# Fitting a helical minibinder to a methyltransferase sheet

A binder at this site on a methyltransferase type 11 domain-containing protein has two kinds of chemistry to deal with. The strands present aliphatic and aromatic side chains, while charged groups and exposed backbone lie beside them, and those are costly to take out of water without a polar partner.

Target sequence: MKILDACCGSKMFWYDKHEPHTTYIDNRSEVGQFKDRDYIRNVVVAPDIIGDFRKLPFDDNEFDLVIFDPPHLINAGDKSWLKIKYGRLPKNDWPSYISDGFSECMRVLKPTGTLLFKWSSDQISFSDVFKAIGQKPILGDRRGRTRWSVFIKEIKSD

Starting minibinder, 73 residues: SLLSRLRAMLKTLFEFFKKQGEYGIFISMALKMAKRLKNKGFPKEAYKLIQEAIEYAKKAGISDEEIEKFINQ

Modelled complex:
Amino acid sequence: MKILDACCGSKMFWYDKHEPHTTYIDNRSEVGQFKDRDYIRNVVVAPDIIGDFRKLPFDDNEFDLVIFDPPHLINAGDKSWLKIKYGRLPKNDWPSYISDGFSECMRVLKPTGTLLFKWSSDQISFSDVFKAIGQKPILGDRRGRTRWSVFIKEIKSD
Amino acid sequence: SLLSRLRAMLKTLFEFFKKQGEYGIFISMALKMAKRLKNKGFPKEAYKLIQEAIEYAKKAGISDEEIEKFINQ
């Protein structure tokens, strides 16, 4: 199974952060300690490729599974722990930013592949993000403010 | 076919969430897919997907009691 993590961050949901057959991409590379109020937190953002999920350096139909876990916050301070942990979306352009990334993730996905979308509704609702994406997931795990949503490519009729 | 696409999707979801130790998410998604298939007039396909998801969970060492707990949510 060939996997892409299109916005890997610190690989928080990966049990093994060095999974074989998985490519990790993020637009940043950071290793260090960062202050979160009274705590010091360790951050490791170490992608295989530094890149932008809106223009992925892969061919069409390459991956069996694409993970799309983009930033979900529009309001986070430049030096805040939240911005460091999750990244930040452009406040005025986030709909096209997300839809462009989603389209690239779908482009590199095989016709029989699965796209897993991870989103938190802390600032932008699921309804608004799916409206920006332009389609509804085929499945979703509904659990509090954070969920995995499943998408597949359109099924062509013969 | 739609069923073959959904079976491939379930296998992918299982393999991914198993590696993350998140079997509950997989089972919940499989049950929701089966419910949607039943509601769309595909009850035989729904049954097959549920049985496949249960088989994957058992192979991963999830107890019958834990599987039943997820089913009854």

All structures and binding outcomes here were computed predictions, and none was measured in an experiment. A script chose the substitutions, and each mutant was built on and compared with the current lead, initially the starting design. Substituted residues always belong to the binder.

## Alanine in place of Phe16, tyrosine in place of Met29

These substitutions made predicted binding far weaker. In the current lead, Phe16 of helix 1 sat among target Phe13, Trp14, Leu65, Ile67, Leu116 and Trp148, while Met29 of helix 2 lay against target Trp148 and Val150. The mutant could not be placed reliably. Alanine probably left a hydrophobic cavity, though the bulky tyrosine may also have interfered.

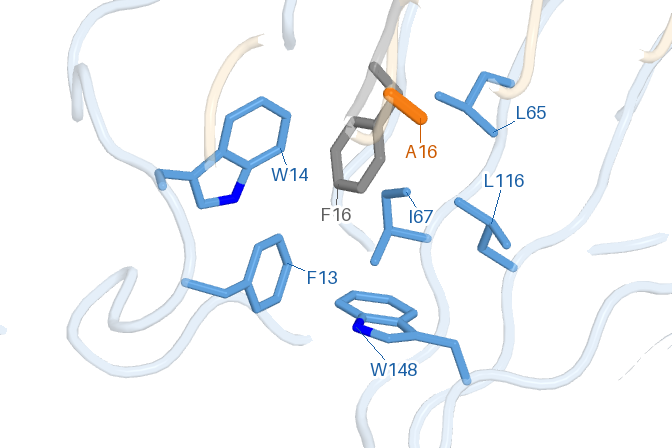
Alanine in place of Phe16, overlaid on the lead's pose near target Phe13, Trp14 and Trp148, with the old side chain gray, the new orange and target residues blue. Dashes in these pictures mark polar contacts in a single prediction; only those that persist from model to model count as bonds in the text.

## Asparagine in place of Met9, tyrosine in place of Lys32

With this pair, predicted binding went down sharply, and no dependable complex emerged. Met9 of helix 1 had covered target Ile138, Leu139, Val150 and Ile152, a greasy patch that would poorly suit a short polar amide. Tyrosine also removed the amine of Lys32, a helix 2 residue that had hydrogen-bonded to the backbone of target Gly140.

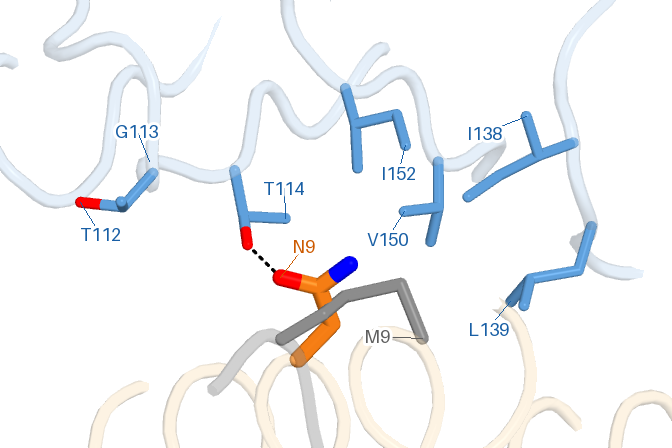
Asparagine in place of Met9, near target Ile138, Leu139, Val150 and Ile152.

## Asparagine in place of Lys32, tryptophan in place of Met33

On evaluation, this mutant was predicted to bind more weakly than the current lead. Asn32 lost the hydrogen bond to target Gly140, probably for lack of reach, and Trp33 merely met target Leu139 as methionine had. Binder Arg36 also came near the like charge of target Arg142, and binder Thr12 left target Thr114.

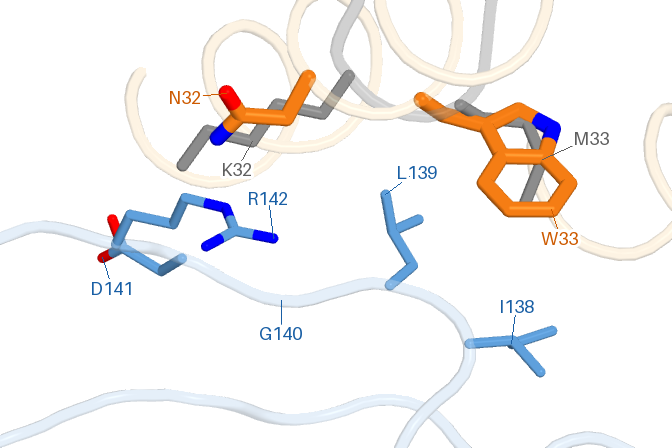
Asparagine in place of Lys32 and tryptophan in place of Met33, near target Leu139, Gly140 and Arg142.

## Lysine in place of Arg5, proline in place of Glu15

These helix 1 substitutions made modelled binding much weaker and left the binder's placement uncertain. Arg5 had hydrogen-bonded to the backbone of target Pro111 and Lys153, an arrangement that lysine's lone amine might not sustain. Glu15 had only grazed target Met1, but proline there could have bent the helix.

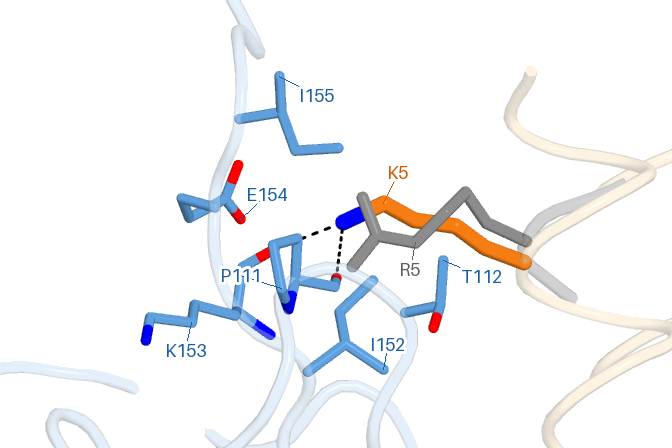
Lysine in place of Arg5, near target Pro111, Thr112 and Lys153.

## Valine in place of Leu2, histidine in place of Met29

Here predicted binding fell steeply, with no trustworthy bound structure. Leu2, early in helix 1, had scarcely reached target Ile155. The likelier cause was therefore polar histidine facing target Trp148 and Val150, although the pairing left this unproven.

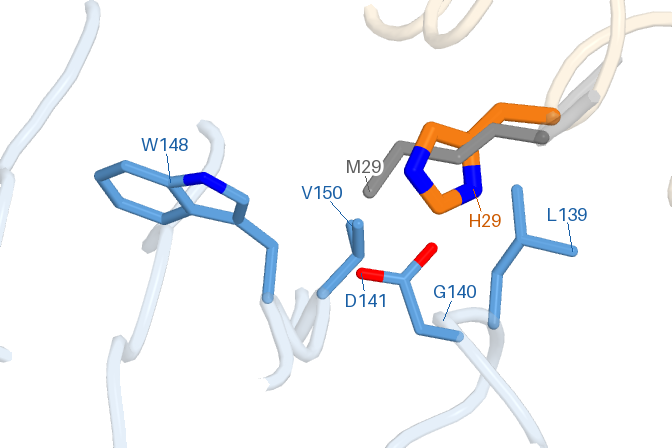
Histidine in place of Met29, near target Trp148 and Val150.

## Glutamate in place of Arg5, arginine in place of Lys19

This mutant was computed to bind far more weakly than the current lead, and its orientation was unresolved. Glutamate could not donate hydrogen bonds to target backbone carbonyls as arginine can. Arginine at position 19 kept the charge behind the salt bridge from binder Lys19 to target Glu19, so it seemed the milder change.

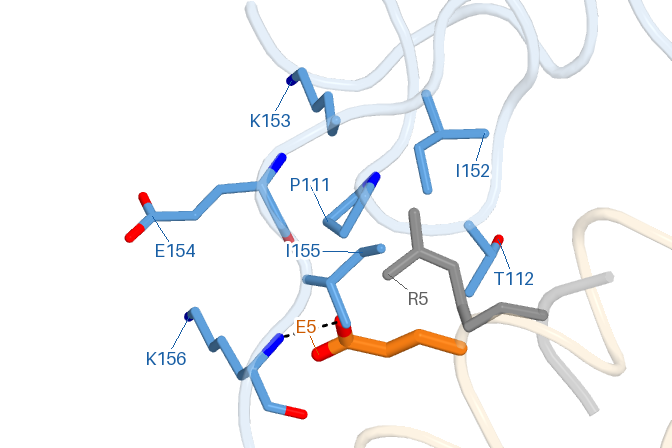
Glutamate in place of Arg5, near target Pro111, Lys153 and Glu154.

## Arginine in place of Phe16, proline in place of Arg36

Together these made predicted binding far weaker, leaving no credible complex. Arginine brought a charge to the hydrophobic pocket that Phe16 had filled. Proline threatened helix 2 and replaced a residue hydrogen-bonded to the backbone of target Ile138. Either could have sufficed.

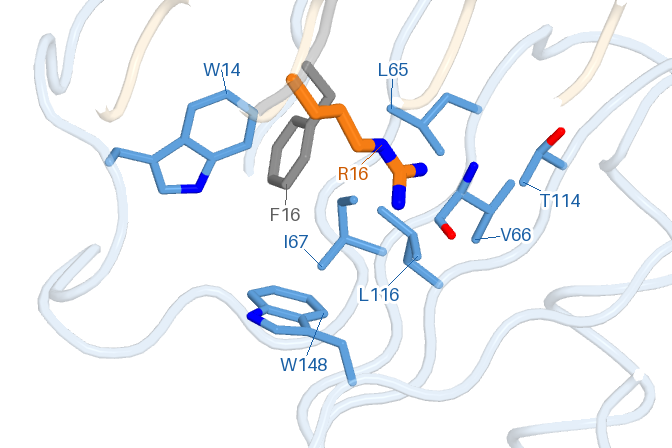
Arginine in place of Phe16, overlaid on the lead's pose near target Trp14, Leu65 and Ile67.

## Phenylalanine in place of Thr12, isoleucine in place of Met29

For this pair, expected binding dropped a long way, and the binder found no reliable position. Thr12 of helix 1 had fitted against target Met1, Leu65 and Thr114, perhaps with too little room for a ring. Isoleucine kept position 29 hydrophobic, but its branch next to the backbone may have fitted poorly.

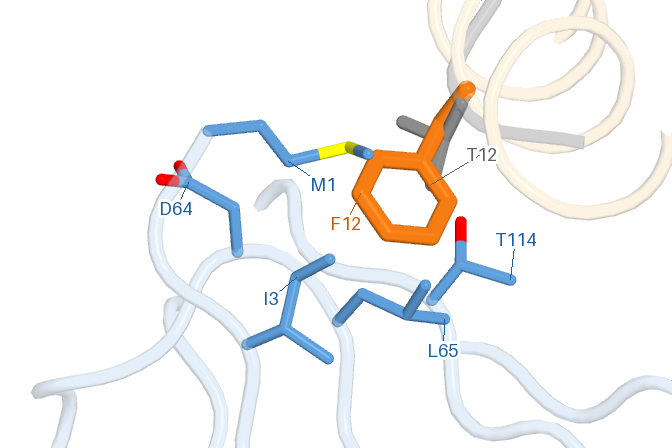
Phenylalanine in place of Thr12, overlaid on the lead's pose near target Met1, Leu65 and Thr114.

## Alanine in place of Phe17, lysine in place of Ile25

Evaluation predicted weaker binding than the current lead's. Ala17 gave up phenylalanine's contacts with target Leu116 and Trp148, and neighbouring binder Phe16 also lost that tryptophan. On helix 2, Lys25 kept isoleucine's contact with target Trp148 and added a salt bridge to target Asp141, which apparently did not repay the lost aromatic packing.

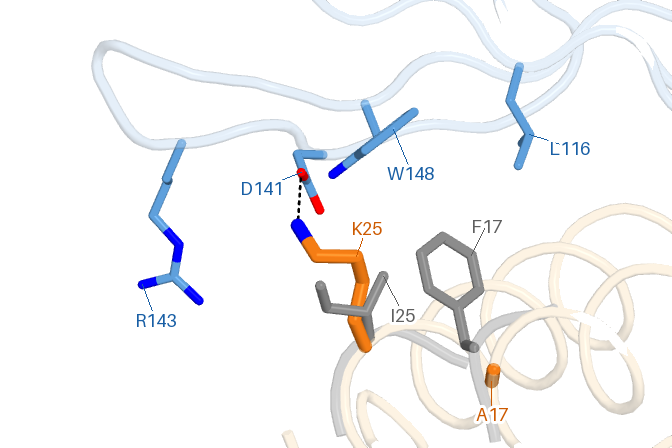
Alanine in place of Phe17 and lysine in place of Ile25, near target Leu116, Asp141 and Trp148.

## Tyrosine in place of both Phe16 and Phe17

The two tyrosines made computed binding much weaker, with no well-defined complex. Both phenylalanines had rested against target Leu116 and Trp148. Tyrosine adds only a hydroxyl, which suggested that at least one position lacked the room or the hydrogen-bond partner for it.

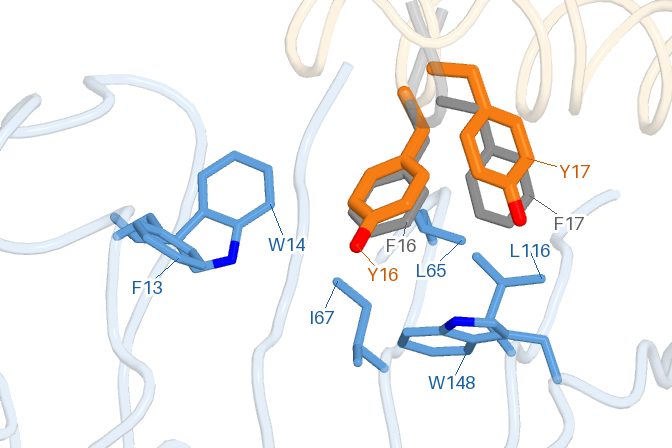
Tyrosine in place of Phe16 and Phe17, near target Trp14, Leu116 and Trp148.

## Methionine in place of Leu6, tyrosine in place of Leu13

Predicted binding went far down with these helix 1 substitutions, and the bound geometry was uncertain. Leu6 had only brushed target Ile138, whereas Leu13 had pressed against target Leu116 and Val150. A larger, polar-tipped ring there may have held the helix off the sheet.

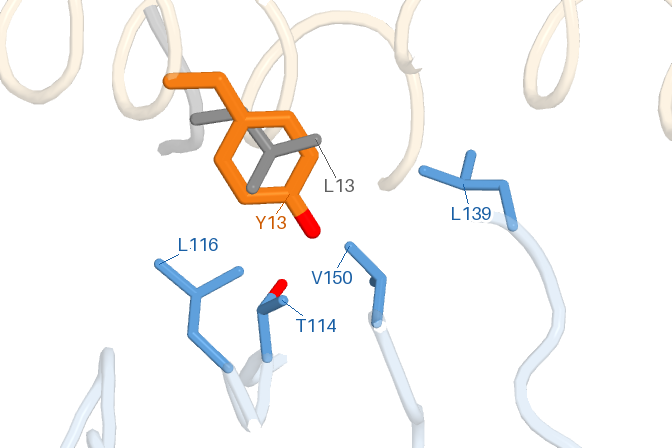
Tyrosine in place of Leu13, near target Leu116 and Val150.

## Phenylalanine in place of Glu15, leucine in place of Met33

This mutant was predicted to bind more strongly than the current lead. Where glutamate had hardly met target Met1, Phe15 lay against target Met1, Ile3 and His21. Leu33 preserved methionine's contact with target Leu139. The newly covered surface was the likelier source of the gain, though neither change was tested alone. Both were carried forward.

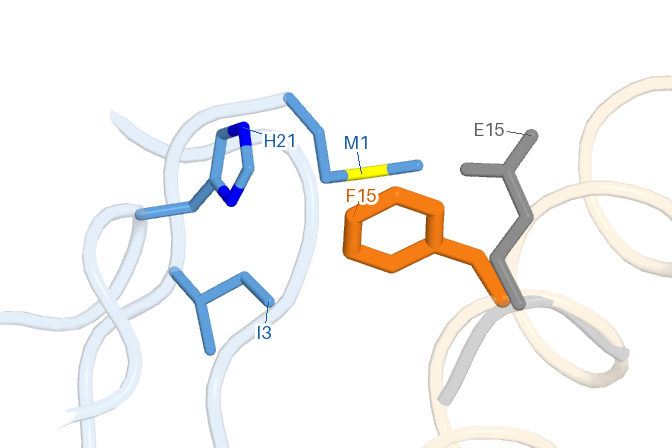
Phenylalanine in place of Glu15, near target Met1, Ile3 and His21.

## Leucine in place of both Met9 and Met29

The two leucines made predicted binding stronger, and this mutant became the current lead. Position 9 traded target Ile138, Val150 and Ile152 for Thr114. Position 29 left target Trp148, kept Val150 and gained Leu139, Gly140 and Asp141.

Nearby, binder Ile25 came against target Asp141, binder Ser28 hydrogen-bonded to that aspartate, and the backbone of binder Gly24 bonded to target Arg143. Binder Leu13 lost target Leu116. The shorter, still hydrophobic side chains may have let helix 2 settle along the strand.

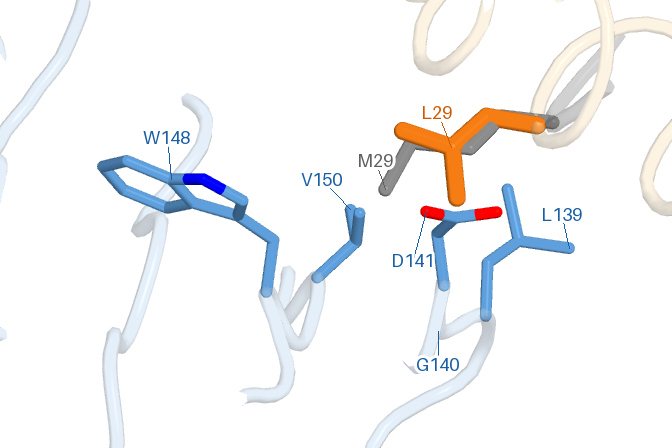
Leucine in place of Met29, near target Leu139, Gly140, Asp141 and Val150.

## Valine in place of Leu29, tyrosine in place of Lys40

With these helix 2 substitutions, modelled binding fell heavily, and no convincing placement remained. Lys40 had made no lasting target contact, which pointed toward position 29. Valine, shorter and less helix-friendly than leucine, probably could not span target Leu139, Asp141 and Val150.

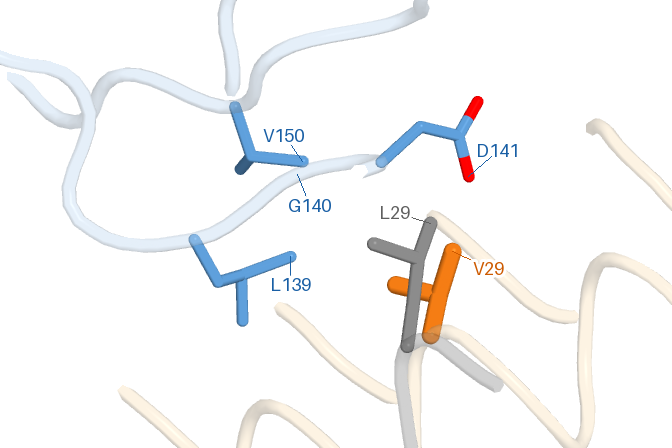
Valine in place of Leu29, near target Leu139, Asp141 and Val150.

## Arginine in place of Ala8, methionine in place of Arg36

On evaluation, this mutant was expected to bind more strongly than the current lead, and replaced it. Arg8 of helix 1 reached target Thr112, where alanine had held no stable contact. Met36 gave up the backbone hydrogen bond to target Ile138 and only skimmed that residue. Binder Leu9 gained target Val150, and binder Gln20 moved its hydrogen bond from the backbone of target Tyr15 to that of Trp14. The added packing may have helped, as may removing a charge that had approached target Arg142 in earlier mutants.

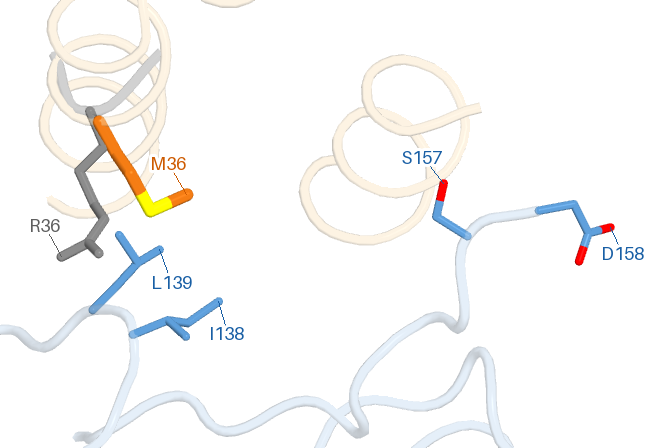
Methionine in place of Arg36, near target Ile138 and Leu139.

## Glutamine in place of Arg5, asparagine in place of Ser28

These substitutions made predicted binding weaker. In the current lead, Arg5 hydrogen-bonded to the backbone of target Thr112 and Gly113 and lay against Thr112, Ile152 and Ile155. Gln5 engaged only target Lys156, apparently a poor exchange. Asn28 kept serine's bond to target Asp141, but binder Gly24 lost its bond to target Arg143.

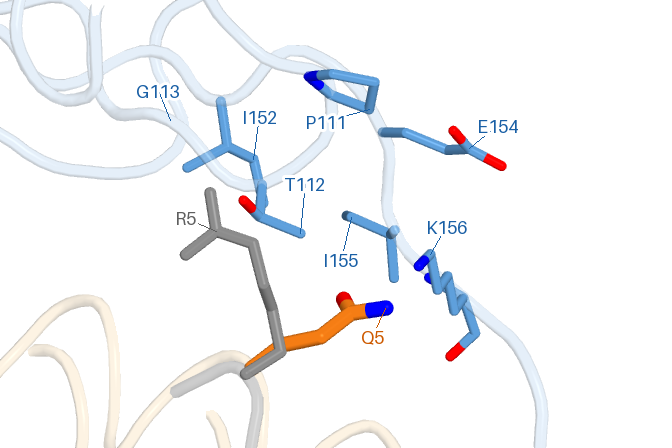
Glutamine in place of Arg5, near target Thr112, Gly113 and Lys156.

## Threonine in place of Arg5, tryptophan in place of Gln20

Computed binding went down with this pair. Thr5 met target Glu154 and Ile155 but lacked arginine's backbone bonds. Trp20 exchanged glutamine's hold on target Trp14 for a backbone bond to target Phe13 and contact with Trp148, while binder Arg8 gained a salt bridge to target Glu154. With gains alongside losses, the contacts did not clearly explain the decline.

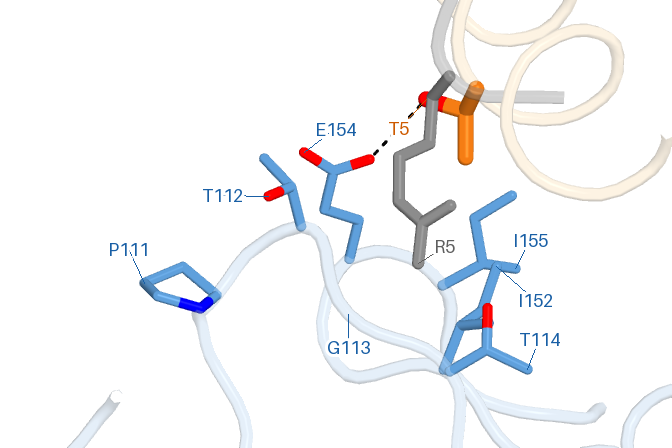
Threonine in place of Arg5, near target Thr112, Glu154 and Ile155.

## Glutamine in place of Ile25, valine in place of Leu33

This mutant was predicted to bind more weakly than the current lead. The local contacts did not show why: Gln25 hydrogen-bonded to target Asp141, which isoleucine had leaned on, and reached target Trp148, while Val33 met target Leu139 more fully than leucine had. The cost may have lain elsewhere, as binder Gly24 lost target Arg143 and binder Gln20 lost target Phe13.

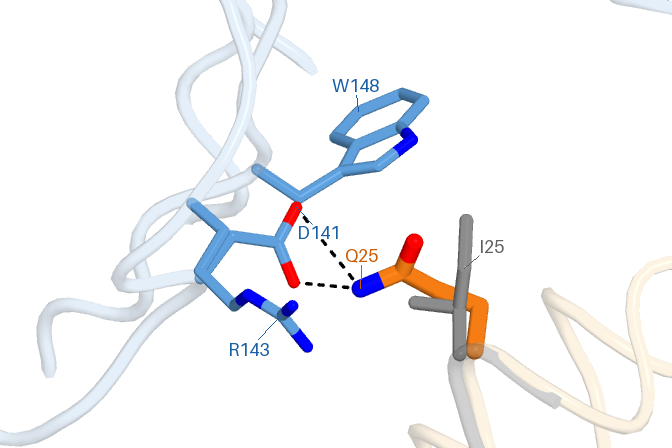
Glutamine in place of Ile25, near target Asp141, Arg143 and Trp148.

## What the target wants from a binder

The best design carried arginine in place of Ala8, phenylalanine in place of Glu15, methionine in place of Arg36, and leucine in place of Met9, Met29 and Met33. Its interface was confidently modelled, and its predicted binding was far stronger than the starting design's.

Final sequence: SLLSRLRRLLKTLFFFFKKQGEYGIFISLALKLAKMLKNKGFPKEAYKLIQEAIEYAKKAGISDEEIEKFINQ

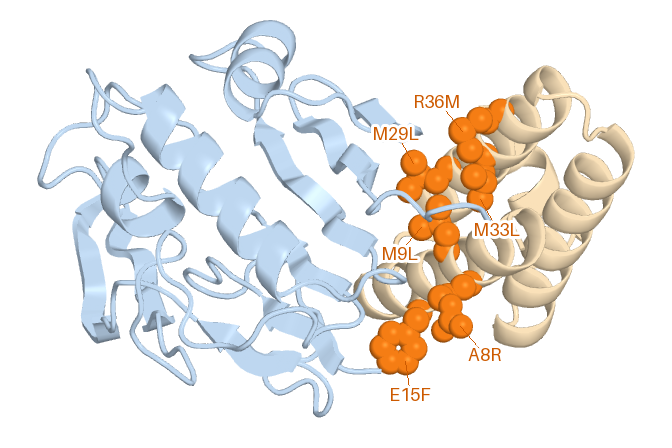
The final complex, with the target pale blue, the binder pale orange and side chains that differ from the start as orange spheres.

The predictions favored a hydrophobic face on helix 1, centred on phenylalanines at 16 and 17 against target Leu116 and Trp148. A further phenylalanine at 15 covered target Met1, Ile3 and His21, alongside leucines at binder positions 9 and 13 and a small threonine at 12. On helix 2, they favored leucine at 29, against target Leu139 and Val150.

Around that core, they favored hydrogen bonds to the target backbone from binder Arg5, Gln20 and Lys32, with Arg8 resting on target Thr112. Binder Lys19, Ser28 and the Gly24 backbone partnered target Glu19, Asp141 and Arg143, respectively.

The predictions disfavored replacing Arg5, shrinking or adding polarity to Phe16 and Phe17, rings at 12 or 13, rings or β-branched residues at 29, and proline within either helix. Because every mutant carried two substitutions, each of these preferences remained an inference.